# A nanobody against a molybdopterin synthase sulfur carrier subunit

The target was the molybdopterin synthase sulfur carrier subunit of Acetobacter peroxydans: MTVTVLYFAALRERIGCESQMLDIPPEGLAVSDLLARLGAADAHTATALAEEPRLRVAVNHTLCAMHDLVRPGDEVAVFPPMTGG

The starting binder was a 125-residue nanobody (VHH): QVQLVESGGGVVQTGDSLMLSCTVSGHTFEDKTEGWFRQTPRKQREFVAAIITDHGTKIYGNSVKGRFTVSRDNAKNMVYLRMNSLKPEDTAVYFCAVSDEASISLLDEGDADYWGQGTQVTVSS

Structure prediction before any mutation:
Amino acid sequence: MTVTVLYFAALRERIGCESQMLDIPPEGLAVSDLLARLGAADAHTATALAEEPRLRVAVNHTLCAMHDLVRPGDEVAVFPPMTGG
Amino acid sequence: QVQLVESGGGVVQTGDSLMLSCTVSGHTFEDKTEGWFRQTPRKQREFVAAIITDHGTKIYGNSVKGRFTVSRDNAKNMVYLRMNSLKPEDTAVYFCAVSDEASISLLDEGDADYWGQGTQVTVSS
């Protein structure tokens, strides 16, 4: 079962694509686990995500927390954080 | 100088709809992100909705998903927030916000470069 992952802003540029598909379990998984799986699936993506320690994630256009559940068929948007402070 | 002016707030009842408007004036760069935040007496400013410059993607806070819609009219330089199925919990001062940088997503209050003065929305039970 798959989800569609969309990358925005600096992440899109660093990863080199707008979107990708990712296989996930039928029962879904947490946002944090999804991010880890994206990095495990592609070393280039892992590097880009590691450079953004405080990513923001939206699921089906709703801003989510790291513990929120992602289910098959969802659209997952990943945004870089606000730079420093 | 960029200025934001909200309007359309008021007192409504639970279940009602309301549309807020934000007029953006002054010198601005193209490809900006615009959005809405709200403030209740007990909490910090809460993210409500944003239109991300990149592709015009719309993102909503969890508390308003399925009920609120953000939009804009580039010709009029205006941003709108349509609020449906209002609840007492939506009672707040609503602020329009803009990020001056195209790469900023405007998902946290720290991302905003400009703020409006706010408009009060009160939802009676």

Residues are numbered sequentially along each chain, not by an antibody scheme. Every structure and binding outcome described here was computed rather than measured.

The site centered on the target's strands, where Phe8, Ala58 and Phe79 offered nonpolar surface, with His61 and Leu63 in a neighboring loop and Arg12 and Arg56 supplying positive charge. The binder covered this face with CDR2 and CDR3, while its framework residue Tyr60 formed backbone hydrogen bonds with target His61 and Leu63. The starting design served as the first lead.

## Trial 1: I52Y/L107S

I52Y/L107S was predicted to make the binder far less potent than the current lead. Binder Ile52 in CDR2 had rested on target Phe79, and Leu107 in CDR3 on Arg56, Leu63 and Phe79. The variant had no reliable docked structure. Tyrosine may have crowded this patch, or serine may have left it uncovered.

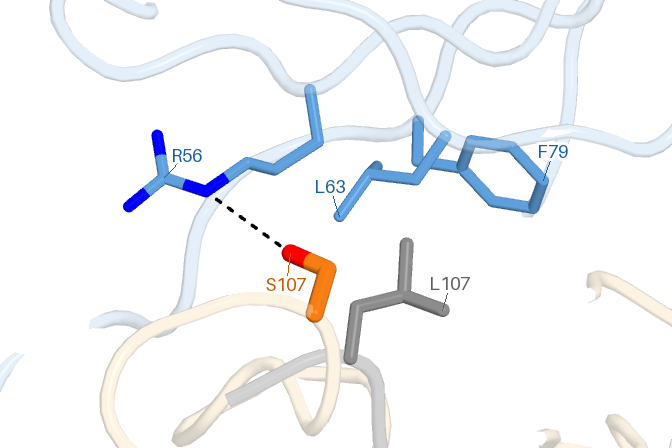
L107S beside target Arg56, Leu63 and Phe79, with the old side chain gray, the new one orange and target residues blue. Dashes in these pictures mark polar contacts in a single prediction; the description keeps to bonds found in a majority of the models.

## Trial 2: S99Q/S103D

The S99Q/S103D variant showed improved predicted binding and became the current lead. Neither serine nor glutamine at CDR3 position 99 held a stable contact, and Asp103 only grazed target Ala9 and Ala10, where serine had grazed Ala9. Elsewhere, binder Asp111 gained a salt bridge to target Arg56, so the benefit may have been indirect.

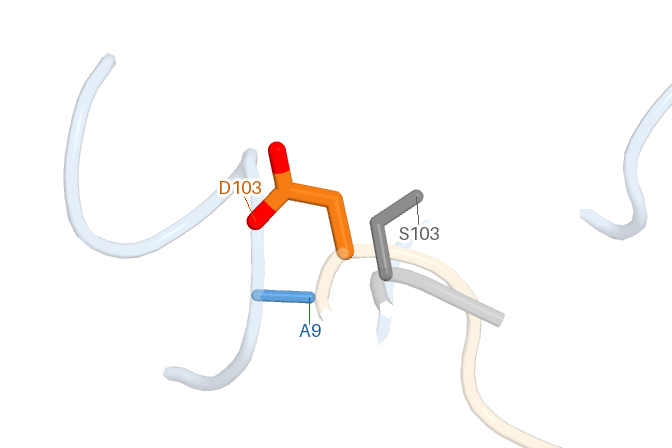
S103D near target Ala9.

## Trial 3: I52E/D108W

I52E/D108W sharply reduced computed affinity. Binder Ile52 had contacted target Phe79, while Asp108 in CDR3 now lay against Met82. The new complex could not be modelled with confidence. A charge against an aromatic face and a bulky indole in place of aspartate were both plausible liabilities.

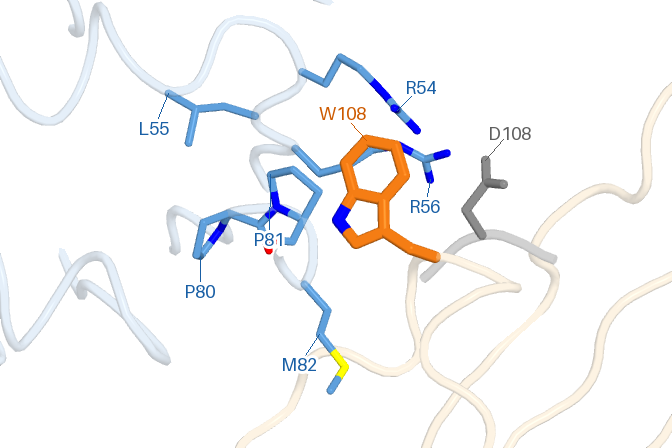
D108W among target residues including Arg56, Pro81 and Met82.

## Trial 4: K58P/S105V

With K58P/S105V, predicted affinity rose above that of the current lead, and both mutations were kept. Pro58 in CDR2 preserved lysine's backbone hydrogen bond to target His61. Val105 in CDR3 lay on target Phe79, as serine had, and added a backbone hydrogen bond to Arg56. Valine may have suited the ring better, and proline may have stiffened its loop.

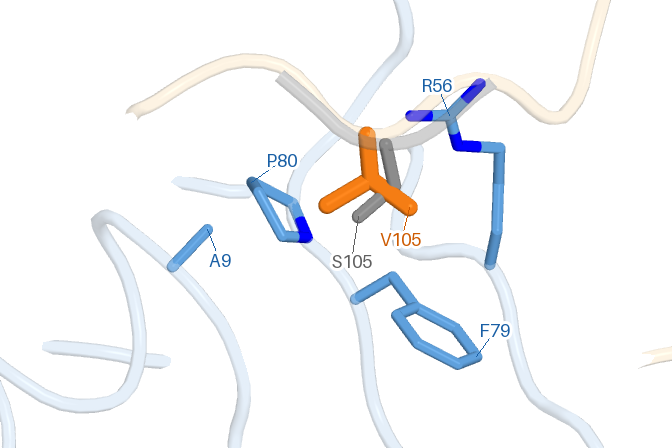
S105V with target Ala9, Arg56, Phe79 and Pro80.

## Trial 5: L107Q/D111Q

L107Q/D111Q greatly weakened the modelled interaction. Binder Gln107 hydrogen-bonded to target Arg56 and still touched Leu63, but lost leucine's contact with Phe79. Gln111 stayed on target Met82 without the salt bridge to Arg56, and packing on His61, Thr62 and Thr83 fell away elsewhere. A new hydrogen bond apparently could not repay these losses.

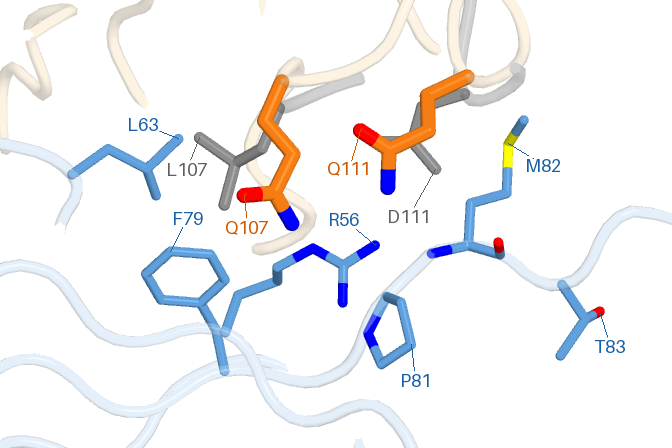
L107Q/D111Q with target residues including Arg56, Leu63, Phe79 and Met82.

## Trial 6: L107E/D111Y

L107E/D111Y was expected to leave the binder much less potent, and no dependable binding pose emerged. Glutamate put a charge where binder Leu107 had covered target Leu63 and Phe79, while tyrosine removed the charge that had paired with Arg56. An acid at 107 thus seemed no substitute for the original arrangement.

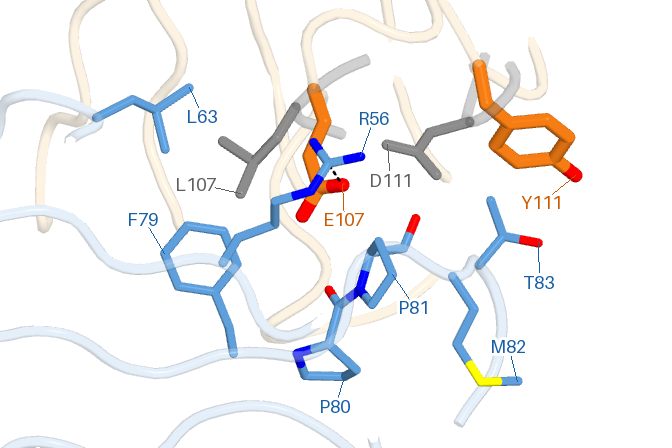
L107E/D111Y with target residues including Arg56, Leu63, Phe79 and Met82.

## Trial 7: I52H/L107P

The I52H/L107P variant showed greatly reduced predicted binding. In the current lead, binder Ile52 bridged target Phe8 and Phe79, with Leu107 also on Phe79. The variant's placement was too uncertain to assign contacts, but histidine is more polar than isoleucine, and proline shortens the side chain while constraining the backbone.

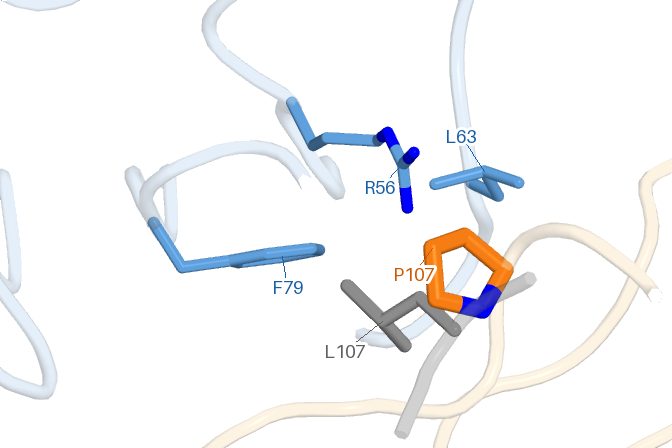
L107P beside target Arg56, Leu63 and Phe79.

## Trial 8: I104S/L107I

I104S/L107I lowered computed affinity. Binder Ser104 in CDR3 lost isoleucine's contact with target Thr83, whereas Ile107 kept all of leucine's partners. Binder Gln99 gained a contact with target Met82, but Ile59 left His61 and Phe79, and Val105 lost its hydrogen bond to Arg56. Either the smaller side chain or the altered branching may have unsettled the fit.

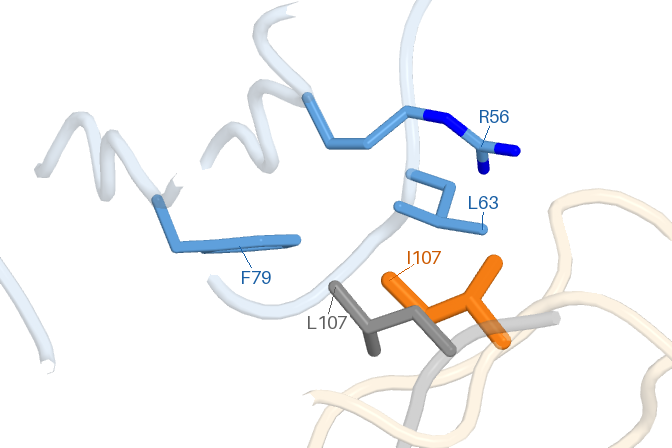
L107I beside target Arg56, Leu63 and Phe79.

## Trial 9: T57R/I104Y

With T57R/I104Y, predicted affinity increased, and the variant became the current lead. Binder Thr57 in CDR2 had only brushed target Phe8 and His61; arginine lay against both and formed a salt bridge with Glu75. Tyr104 retained the contact with target Thr83, and binder Asp103 gained a backbone hydrogen bond with Ala10. Closer engagement by either loop could have explained the gain.

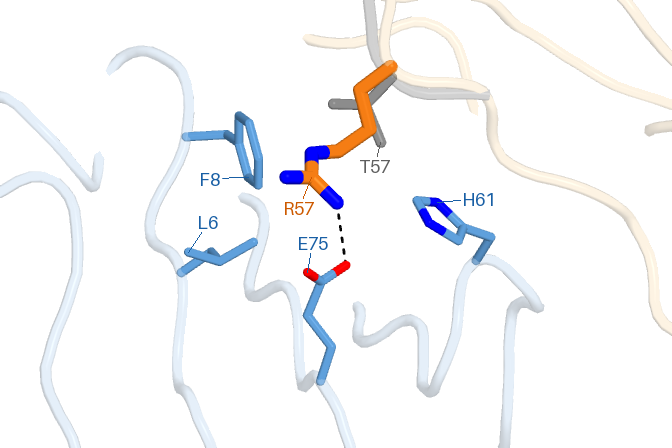
T57R with target Leu6, Phe8, His61 and Glu75.

## Trial 10: H55Y/L107W

H55Y/L107W severely weakened the modelled interaction. Binder His55 in CDR2 had skimmed target Phe8, Arg12 and Glu18. Tyrosine instead contacted Phe8, His61, Ala77 and Phe79 and hydrogen-bonded to His61 and Glu75, while Trp107 kept leucine's partners. However, binder Ile52 and Arg57 left Phe8, and Pro58 lost its hydrogen bond to His61. The larger rings may have gained contacts by displacing better ones.

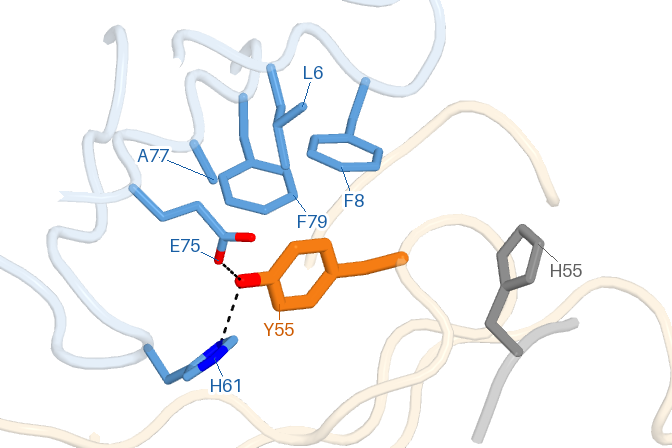
H55Y, with the old binder laid onto the new pose, among target residues including Phe8, His61, Glu75 and Phe79.

## Trial 11: D103I/Y104V

D103I/Y104V was predicted to render the binder far less potent than the current lead. Binder Ile103 lost aspartate's packing and backbone hydrogen bond with target Ala10, and Val104 only grazed Thr83, where tyrosine had rested. Adjacent β-branched residues may have disfavored the loop shape that reached these partners.

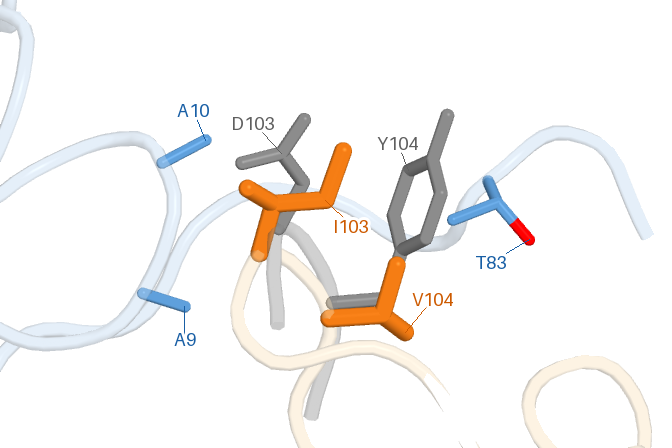
D103I/Y104V near target Ala9, Ala10 and Thr83.

## Trial 12: Y104E/L107R

The Y104E/L107R variant showed much poorer predicted binding. The binder shifted, and neither new residue held a lasting contact where tyrosine had met target Thr83 and leucine the Phe79 patch. The Ala10 hydrogen bond and Arg56 salt bridge disappeared, and binder Asp31 came close to the like-charged target Glu13. Repulsion between binder Arg107 and target Arg56 may have contributed.

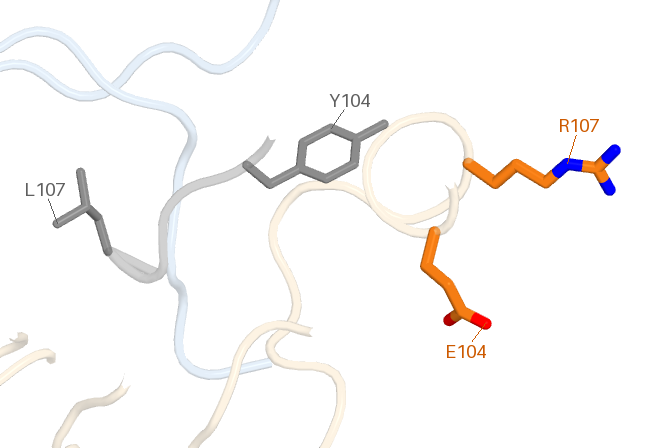
L107R/Y104E, with the old binder laid onto the new pose and no target residue close enough to be drawn.

## Trial 13: Y104N/V105F

Y104N/V105F reduced computed affinity. Binder Asn104 contacted target Met82 instead of Thr83, and Phe105 extended valine's contact with Phe79 to Phe8, Ala9 and Pro80. Binder Leu107 gained a backbone hydrogen bond to target Arg56, but Asp103 released Ala10 and Asp111 lost its salt bridge. Broader packing seemed not to offset these losses.

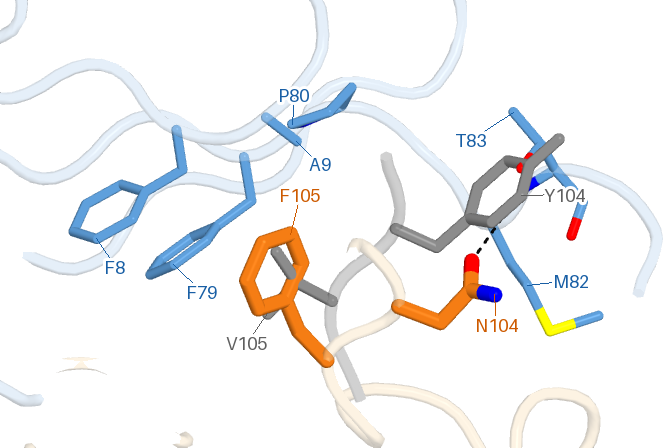
V105F/Y104N with target Phe8, Ala9, Phe79, Pro80, Met82 and Thr83.

## Trial 14: Y104L/L107M

With Y104L/L107M, predicted affinity fell well below that of the current lead. Binder Met107 still met target Arg56, Leu63 and Phe79, but Leu104 lost Thr83, and Asp103 again let go of Ala10. This suggested that tyrosine helped position its neighbor, although methionine's flexibility could also have been costly.

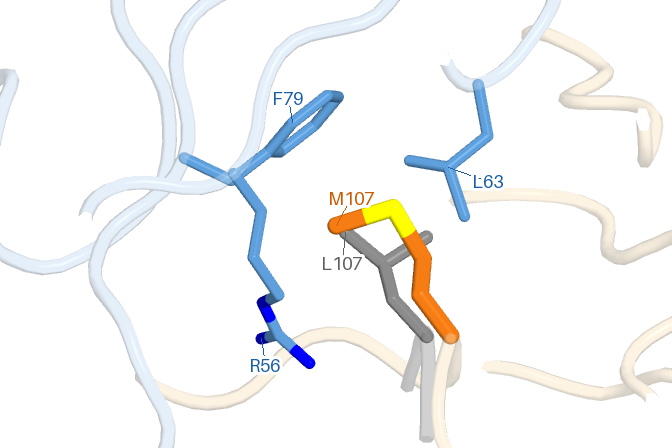
L107M beside target Arg56, Leu63 and Phe79.

## Trial 15: H55R/R57M

H55R/R57M strengthened the modelled interaction and gave a new current lead. Where histidine had made glancing contacts, binder Arg55 lay on target Phe8 and Glu18 and hydrogen-bonded to the backbone of Tyr7 and Glu18, despite the nearby positive Arg12. Met57 stayed on target Phe8 and His61 but gave up the Glu75 salt bridge, which was therefore dispensable in this combination.

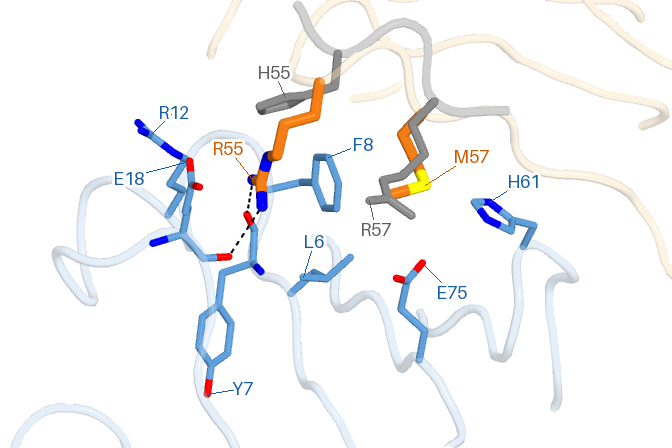
H55R/R57M with target residues including Tyr7, Phe8, Arg12, Glu18, His61 and Glu75.

## Trial 16: R55F/Y104V

R55F/Y104V was expected to make the binder far less potent. Binder Phe55 could not donate arginine's hydrogen bonds and only brushed target Phe8 and Glu18, while Val104 remained on Thr83. Renewed contacts from binder Ile59 to His61 and Val105 to Arg56 did not compensate. The missing hydrogen bonds were a likely cause, though the loss of tyrosine may have shared the blame.

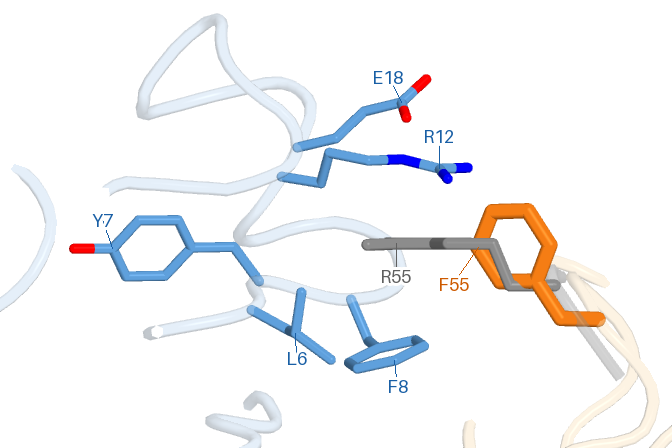
R55F with target Leu6, Tyr7, Phe8, Arg12 and Glu18.

## The final design

The best design came from trial 15: QVQLVESGGGVVQTGDSLMLSCTVSGHTFEDKTEGWFRQTPRKQREFVAAIITDRGMPIYGNSVKGRFTVSRDNAKNMVYLRMNSLKPEDTAVYFCAVQDEADYVLLDEGDADYWGQGTQVTVSS

It carried H55R/T57M/K58P/S99Q/S103D/I104Y/S105V. Its interface was modelled with confidence, and its predicted binding was far better than that of the starting design.

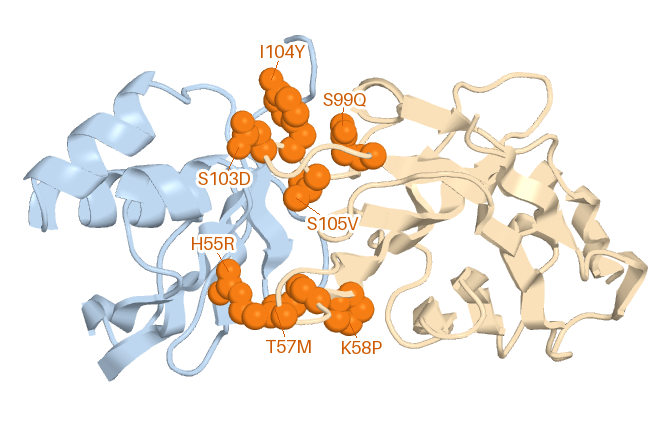
The final complex, with the target pale blue, the binder pale orange and side chains that differ from the start as orange spheres.

## What the predictions favored

Mutations always came in pairs, so preferences at single positions remain inferences. The predictions favored aliphatic binder side chains over target Phe8, Leu63 and Phe79, supplied by Ile52, Met57, Ile59, Val105 and Leu107. Every pair that replaced Ile52 or Leu107 fared worse, even when the replacement at 107 was nonpolar.

Around this core, they favored an acid at binder position 111 for target Arg56, a long hydrogen-bond donor at 55 for the backbone of Tyr7 and Glu18, and tyrosine at 104 against Thr83. Backbone hydrogen bonds joined binder Pro58 and Tyr60 to the target's His61 loop, and Asp103 to Ala10. The changes to avoid were polar or charged side chains on the Phe79 patch, loss of the acid facing Arg56, and larger rings that added contacts at the expense of existing ones.